The target was the tRNA threonylcarbamoyladenosine biosynthesis protein TsaE from the Parcubacteria group, possibly a single domain of it.

Target sequence: MKYVSKSSQDTHQIAQDFLNTIQYHIGDSYVVALQGDLGSGKTAFTQEVGKILGVKENMHSPTFVIEKIYAIDFKNFKRLIHIDAYRLEKEQELLHLGWEEIIKEPENLIFLEWPENVSDIVPERARKIYFKFIDDTTREISFDEAQDKSYE

Starting minibinder sequence: MSRREREDEELFRRLKERLFEFLGERIREERKRRKPGEQFIPESIFEVAGFLVNPDVRLSDLEDYSFASEEMRRVLDEFAPVKKRVVAQRRRR

Modelled complex:
């Protein structure tokens, strides 16, 4: 699925379409890996996700704090966890911050920016969204349909 | 690079590694206090972690914590015994 966003309203609809594809998940957390360069729209997309899910504060990229946790009530999820790995140099840094524990919690919906900086510990089941800068008002957002997963 | 600069960079690297390990211990302790499936981690723990990965941070910033908010300072005060051991181990060679 490939989308073009020219406004926050477009990004909001794309975020709603993405959230509608999330199947009820039992077992481990739901991990969404956000790939794209600076300014490609990753944080704007996550802000629209937060709005749809009832997060009251503005969701800024947590680049300076790495991880932020928000209360939500969406399907089986009770927590939206926004992680920005931009400044991480090695997987051990994210592991120390409790990554292995948070990915085992079925009530966690996790949005991870810059997954390539921690690629060895991103689960294979992670849903991927790709962001591409086109011009000042235009972004390309793409994601595959939900895939078969080993989570029985 | 001078000997003093190499020693300071090594000390900074060791302190950073030990502080990350300490933050991990604090996170595990917080989780033990919580019900299964409930997750609450004080944001100050993540603020300290974010500071440590900031490329502008130097060893001197870890010596007096002038950058730290009151909440961050509470976390860093608990680290002080570990910091003293790391500094002492450097002197033993």
């Amino acid at each position: 699925m490939k989308y073009v966003s020219k406004s926050s309203q477009d990004t909001h609809q794309i975020a709603q379409d993405f959230l509608n594809t999330i199947q009820y998940h039992i077992g481990d957390s739901y991990v969404v890996a956000l790939q794209g360069d600076l300014g490609s729209g990753k944080t704007a997309f996550t802000q629209e996700v937060g709005k749809i899910l009832g997060v009251k504060e503005n969701m800024h990229s947590p680049t300076f704090v790495i991880e932020k946790i928000y209360a939500i009530d969406f399907k089986n999820f009770k927590r939206l966890i926004h992680i920005d790995a931009y400044r991480l140099e090695k997987e051990q840094e994210l592991l120390h911050l409790g990554w292995e524990e948070i990915i085992k919690e079925p009530e966690n919906l996790i949005f991870l920016e810059w997954p390539e900086n921690v690629s060895d510990i991103v689960p294979e089941r992670a849903r991927k969204i790709y962001f591409k800068f086109i011009d000042d008002t235009t972004r390309e957002i793409s994601f595959d349909e939900a895939q078969d997963k080993s989570y029985e | 690079m001078s000997r003093r600069e190499r020693e300071d960079e090594e000390l900074f690297r060791r302190l950073k590694e030990r502080l990350f390990e300490f933050l991990g211990e604090r996170i595990r302790e917080e989780r033990k206090r919580r019900k299964p499936g409930e997750q609450f981690i004080p944001e100050s723990i993540f603020e300290v972690a974010g500071f440590l990965v900031n490329p502008d941070v130097r060893l001197s910033d870890l010596e007096d914590y002038s950058f730290a908010s009151e909440e961050m300072r509470r976390v860093l005060d608990e680290f002080a015994p570990v910091k003293k051991r790391v500094v002492a181990q450097r002197r033993r060679r």

All structures and all effects on binding described here were computed, and none was measured.

With F20S/Q39A/E43N in place, the first candidate was predicted to bind far more weakly than the starting design. Binder F20, in helix 1, had packed against E93, H96 and L97 on a target helix. Loop residue Q39 had rested on target R79, and E43, in helix 2, had formed a salt bridge with target K68. The edits removed an aromatic ring, a long polar side chain and a charge together, and no reliable complex emerged to show which mattered most. The starting design remained the current lead.

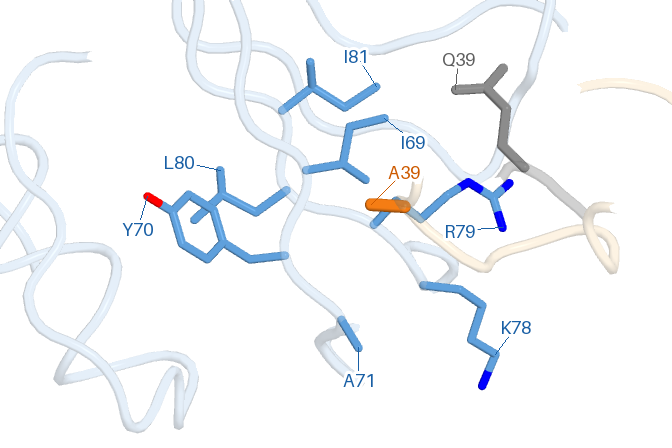
Q39A is overlaid on the earlier pose near target I69, A71 and R79, with the old side chain gray, the new one orange and target residues blue. Dashes in these pictures mark polar contacts in a single prediction; the text follows the consensus of the predictions, so the two can differ.

Under K16E/F20V/A49V, predicted binding was much worse, and the binder could not be placed with confidence. K16, in helix 1, had grazed target E89 and E93, so glutamate would bring negative charge toward an acidic patch. Valine offered less reach than F20 toward target H96 and L97, but more bulk than A49, which lay against L97 from helix 2. Any of these could have disturbed the fit, and none was kept.

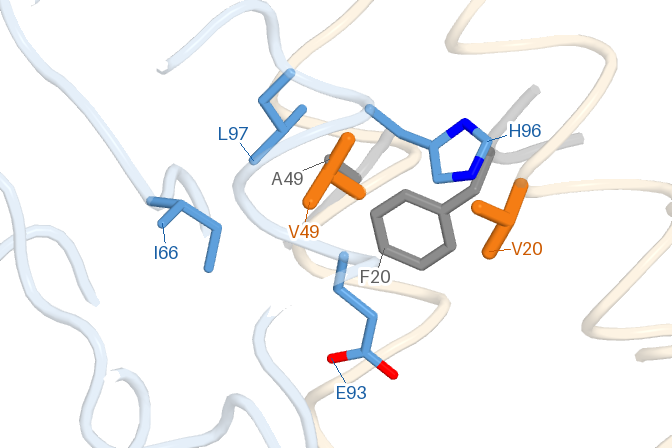
F20V and A49V are shown with target I66, E93, H96 and L97.

Introduced into the current lead, G24S/Q39E produced a large predicted gain in binding. In helix 1, S24 packed on target H96, which glycine had only brushed. E39 kept the contact with target R79, added a salt bridge to it and also lay against target E105. Elsewhere, binder E17 gained a hydrogen bond to target H96, binder N54 met target F64 and binder R90 paired with target E89, while binder E21 lost its packing on H96. The charge pairing with R79 was a plausible contributor, although neither edit was tested alone. This candidate became the current lead.

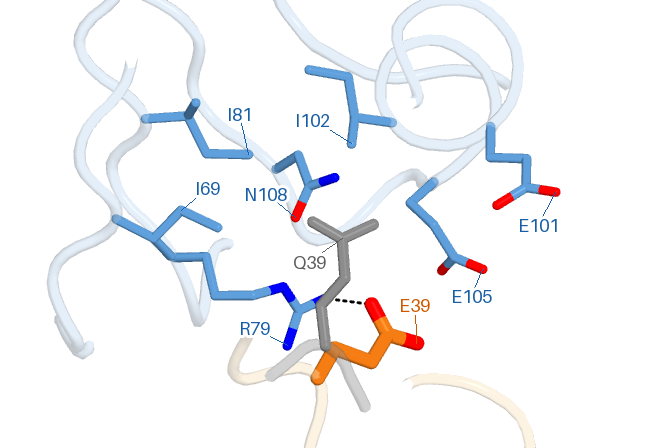
Q39E is shown with target R79, I102, E105 and N108.

K16W/V53I probably left the binder holding the target far less tightly, and it gave no dependable pose. In the current lead, K16 formed salt bridges with target E89 and E93, which tryptophan cannot do. V53, in helix 2, fitted against target I66 and R87, where the larger isoleucine may have been crowded. The two effects could not be separated, and the candidate was dropped.

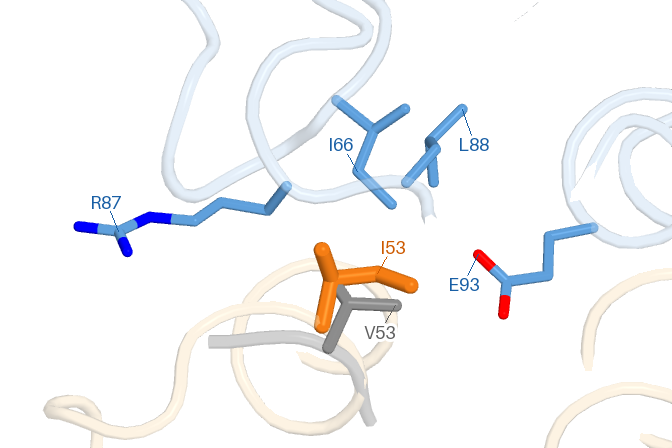
V53I is shown with target I66, R87, L88 and E93.

Carrying R31T/E39Y, the binder was predicted to underperform the current lead by a wide margin. R31, in helix 1, had packed on target E101, which the short threonine might not reach. Tyrosine at binder position 39 replaced the charged partner of target R79 with a bulky neutral ring. With no trustworthy model of the complex, both explanations remained inferences, and the original residues stayed.

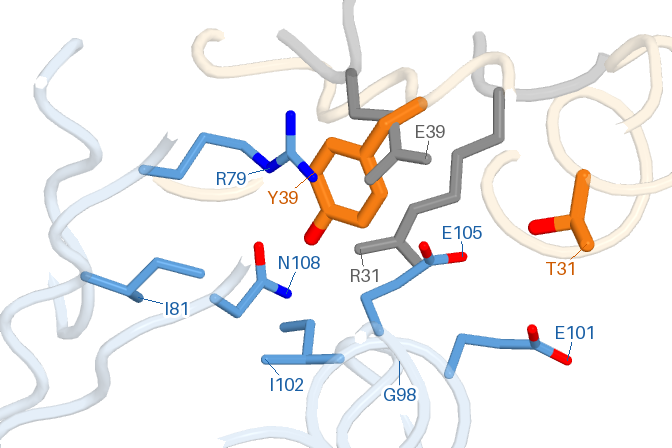
E39Y and R31T are shown with target R79, E101, I102 and E105.

Under L23Y/E43D/E47M, computed binding was far poorer, and no convincing binding mode was found. L23, in helix 1, had packed on target L97, and a larger ring with a hydroxyl group may have suited that nonpolar contact badly. Aspartate kept the charge of binder E43 but shortened its reach toward target K68. Binder E47, in helix 2, had made only marginal contact with target V65. The current lead was unchanged.

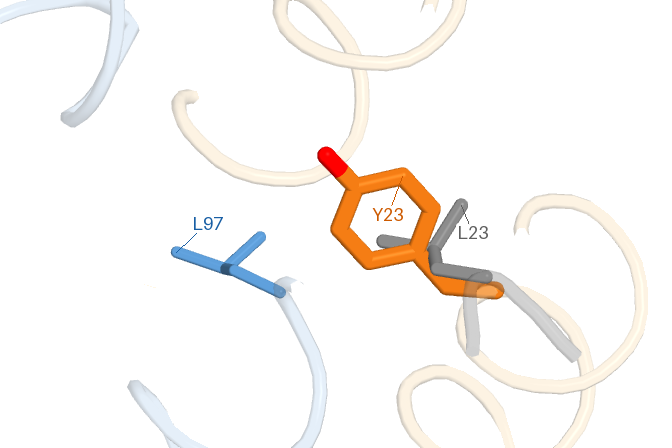
L23Y is shown beside target L97.

The pair R31L/E38V produced a predicted gain in binding. Binder L31 packed on target E101 as arginine had, suggesting that this contact needed a hydrocarbon surface more than a positive charge. Neither residue at loop position 38 touched the target consistently in this comparison. Nearby, binder F40 gained packing on target R79 and I102, although binder R34 came close to the like charge of R79. Better seating of the loop may have accounted for the gain. Both edits were carried forward in the new current lead.

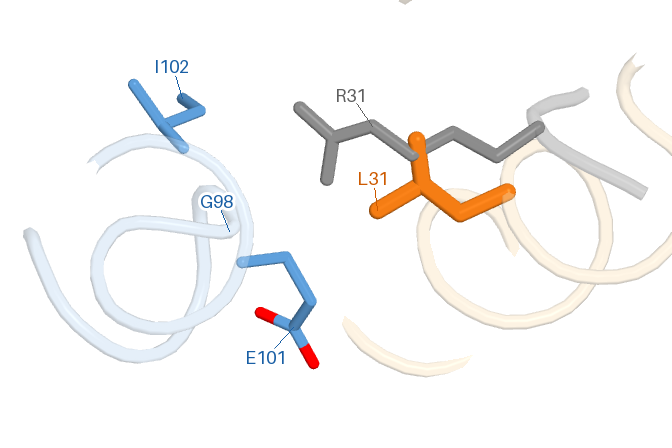
R31L is shown with target G98, E101 and I102.

F20R/F40Q/P55E was expected to leave the binder much less tightly bound, and its position on the target became uncertain. Binder F20 had covered target E93, H96 and L97, F40 had lain against target R79, I102 and E105, and loop residue P55 had packed on target R87. Each edit exchanged a nonpolar ring for a flexible polar side chain. Any new charge pairing with E93 or R87 apparently failed to compensate, and the candidate was set aside.

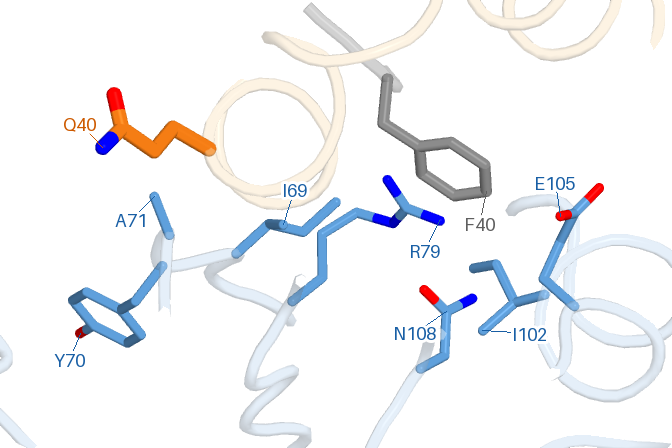
F40Q is overlaid on the earlier pose with target I69, R79, I102 and E105.

With I27V/R34K in place, the binder appeared to match the current lead in predicted binding. V27, in helix 1, still packed on target L97 despite being smaller than isoleucine. In the loop, K34 barely reached target E105, giving up the salt bridge that arginine had made but also avoiding the positive charge of target R79. These effects may have been minor or may have cancelled. The edits were not adopted.

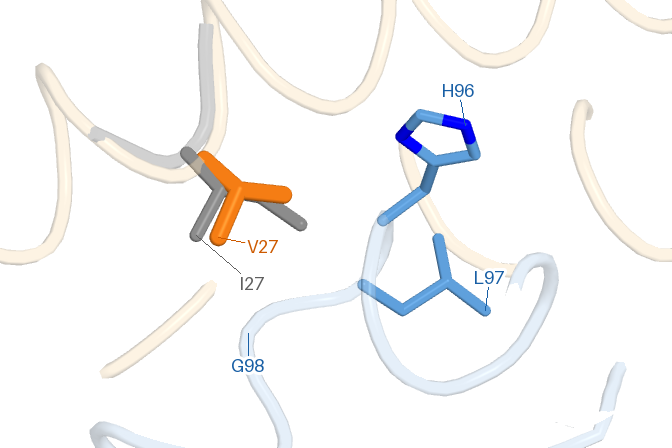
I27V is shown with target H96, L97 and G98.

Under S24G/I27V/E47R, predicted binding was better. The restored binder G24 only skimmed target H96, V27 maintained the packing on target L97, and R47 lay against target V65 as glutamate had. Binder R34 no longer sat close to target R79, which may have eased repulsion, while binder E17 lost a salt bridge with target K90. The contacts did not clearly explain the gain, but serine at position 24 was evidently dispensable. The candidate became the current lead.

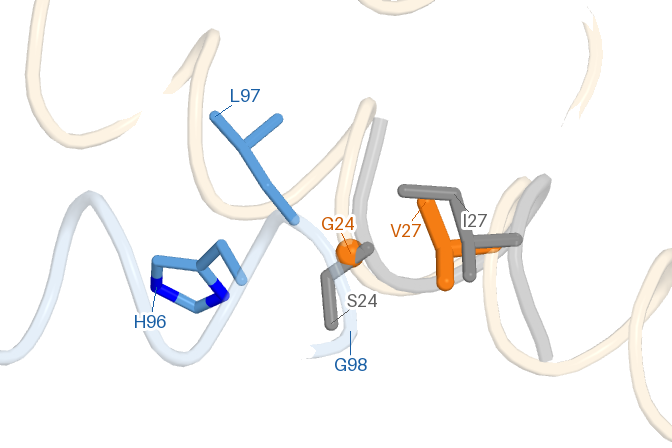
I27V and S24G are shown with target H96, L97 and G98.

Introduced into the current lead, L23R/F46H produced a large loss in computed binding and no credible pose. F46, in helix 2, had spanned target V65, E67, I69 and L97, a largely nonpolar surface that the smaller, more polar histidine would probably cover less well. Binder L23 now touched target H96 and L97 only lightly, but arginine would put a charge beside that same surface and might also disturb the binder's own packing. Neither edit was retained.

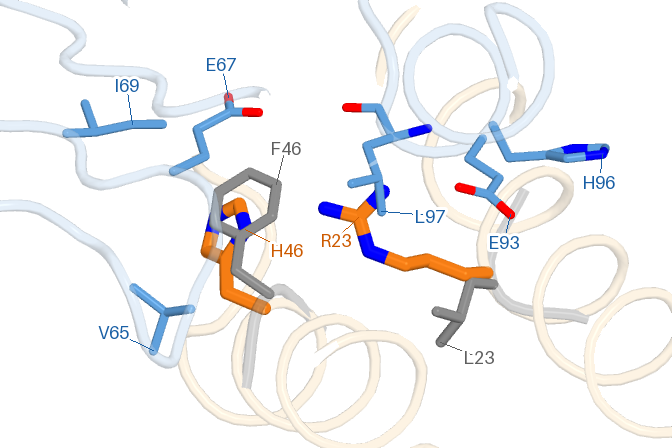
F46H and L23R are overlaid on the earlier pose with target V65, E67, I69, H96 and L97.

F20N/G24S/F40R probably left the binder gripping the target far more weakly. Binder N20 kept contact with target H96 but lost E93 and L97, while S24 again packed on H96. R40 left the site formed by target R79, I102 and E105 and merely grazed I69, perhaps repelled by R79. Binder R34 also lost its salt bridge to target E105, and binder I41 its packing on target I102. Since earlier leads had contained S24, the loss of one or both phenylalanines was the likelier cause. The candidate was discarded.

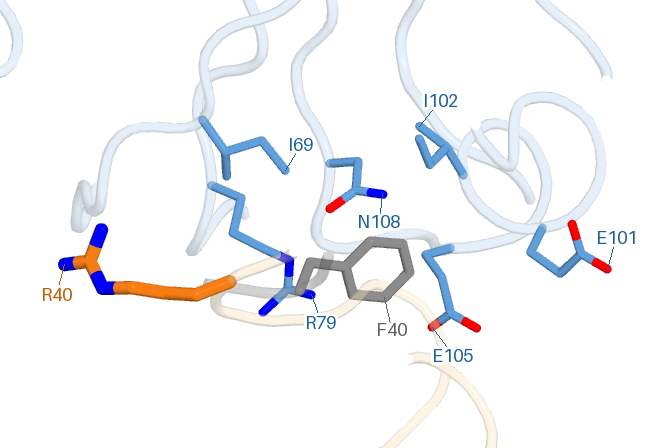
F40R is shown with target I69, R79, I102 and E105.

Bearing L31M/E43I, the binder was predicted to perform about as well as the current lead. Binder M31 kept the packing on target E101 and extended it to G98. E43 had by then only a faint contact with target K68, and isoleucine likewise just brushed V65, E67 and K68. The acid at binder position 43 therefore seemed unnecessary in this background. The current lead stood.

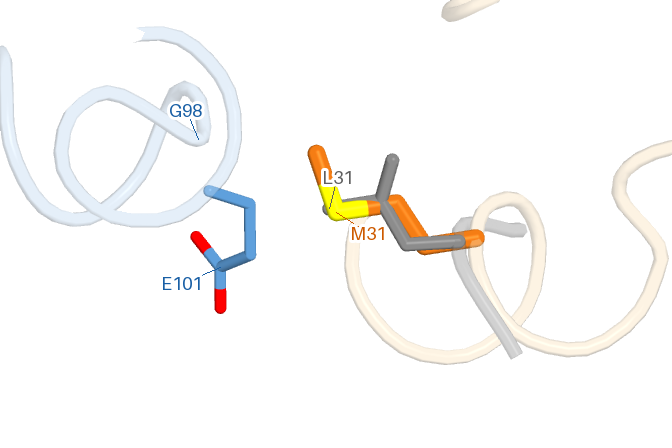
L31M is shown with target G98 and E101.

Under V27N/F46G/A49M, modelled binding was much worse. Binder N27 traded packing on target L97 for a hydrogen bond to its backbone. G46 only skimmed target F64 and V65, vacating the surface the ring had covered, while M49 packed on target I66 as well as L97. Binder G50 gained a backbone hydrogen bond with target F64, and binder R90 a salt bridge with target E89. Binder I41 shifted from target I102 to E67, and binder R34 lost its pairing with target E105. The new contacts apparently could not replace the lost nonpolar packing, and the edits were not kept.

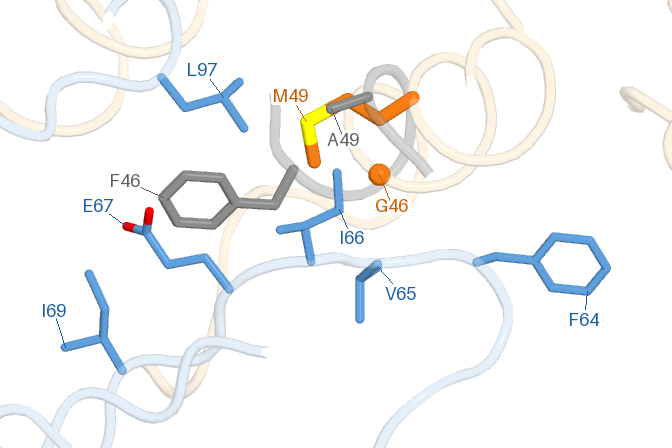
F46G and A49M are shown with target F64, V65, I66, E67, I69 and L97.

Made in the current lead, F20R/R34H produced a steep predicted loss in binding. Binder R20 packed on target E93 and H96 and formed a salt bridge with E93, but no longer touched L97. Binder K16 lost its salt bridges with target E89 and E93, possibly through competition with the new arginine. Binder H34 made no lasting contact in place of the pairing with target E105. Every candidate lacking F20 had fared badly, which pointed toward that position. The current lead was retained.

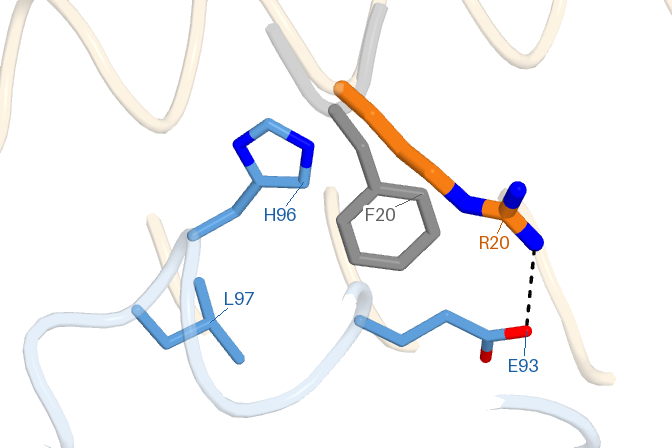
F20R is shown with target E93, H96 and L97.

R34E/F40L probably left the binder bound about as tightly as before. Binder E34 had no consistent target contact, so the salt bridge with target E105 disappeared. L40 still packed on target R79 but not on I102 or E105, and binder I41 also lost touch with I102. The contacts did not explain why these losses cost so little, although leucine preserved a nonpolar character that glutamine and arginine had not. The candidate did not displace the current lead.

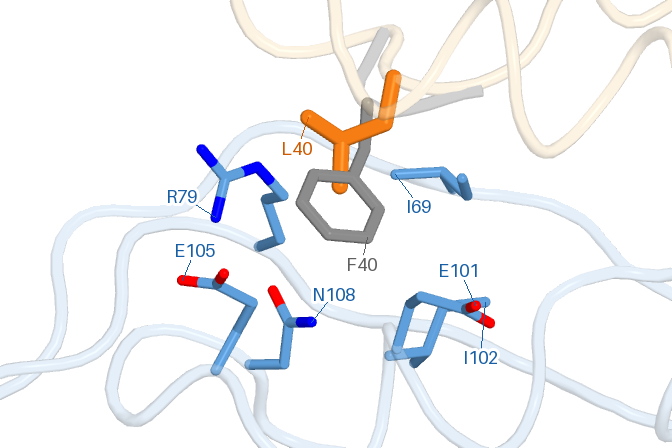
F40L is shown with target R79, I102 and E105.

With E21L/R34H/V57I in place, the binder appeared to equal the current lead in computed binding. L21, in helix 1, packed on target H96 as glutamate had, and loop residue I57 took over the contact of valine with target F64. Binder H34 again made no steady contact, while binder E17 regained its salt bridge with target K90. The tolerance of R34H here suggested that F20R had driven the earlier loss when the two were combined. These edits were not carried forward.

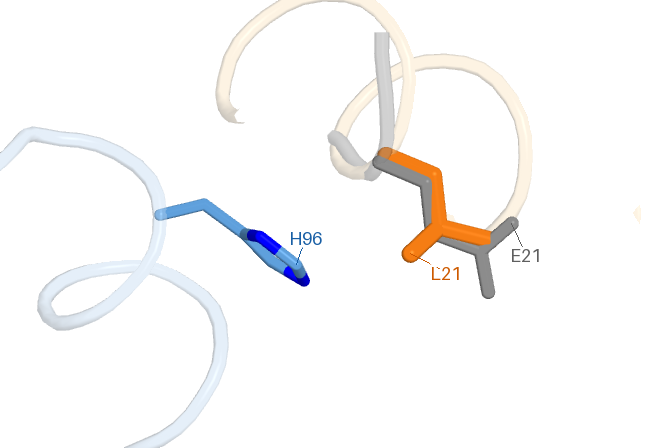
E21L is shown beside target H96.

The best design overall was the lead obtained with S24G/I27V/E47R. It differed from the start by I27V/R31L/E38V/Q39E/E47R, had a confidently modelled interface and was predicted to bind far better. In its final model, binder V38 packed on target A71, whereas E39 was no longer among the target-contacting residues.

Final sequence: MSRREREDEELFRRLKERLFEFLGERVREELKRRKPGVEFIPESIFRVAGFLVNPDVRLSDLEDYSFASEEMRRVLDEFAPVKKRVVAQRRRR

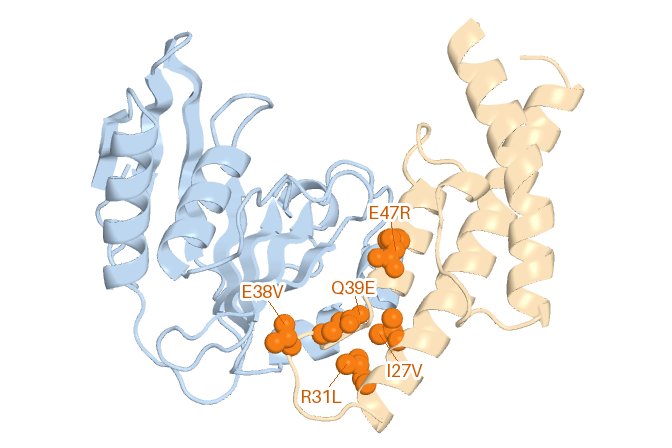
The whole final complex is shown with the target pale blue, the binder pale orange and the side chains that differ from the start as orange spheres.

The predictions favored a binder that surrounded target L97 with nonpolar side chains. Binder F20 covered target E93, H96 and L97, and F46 reached from L97 to V65, E67 and I69, supported by valine or isoleucine at position 27 and alanine at 49. Smaller or polar replacements for either ring always accompanied large predicted losses, even when new salt bridges or hydrogen bonds formed, although they were never tested alone. Near target R79 and I102, the models favored phenylalanine or leucine at binder position 40, with leucine or methionine at 31 against target E101.

Less firmly, the predictions favored keeping binder K16 beside target E89 and E93, L23 near target L97, E39 in the loop, and V53 and P55 against target R87. Binder positions 21, 24, 34, 43, 47 and 57 accepted some variation. The changes to avoid were above all those that removed the rings at binder positions 20 and 46 or made position 40 polar, since added polar contacts did not appear to make up for lost nonpolar coverage.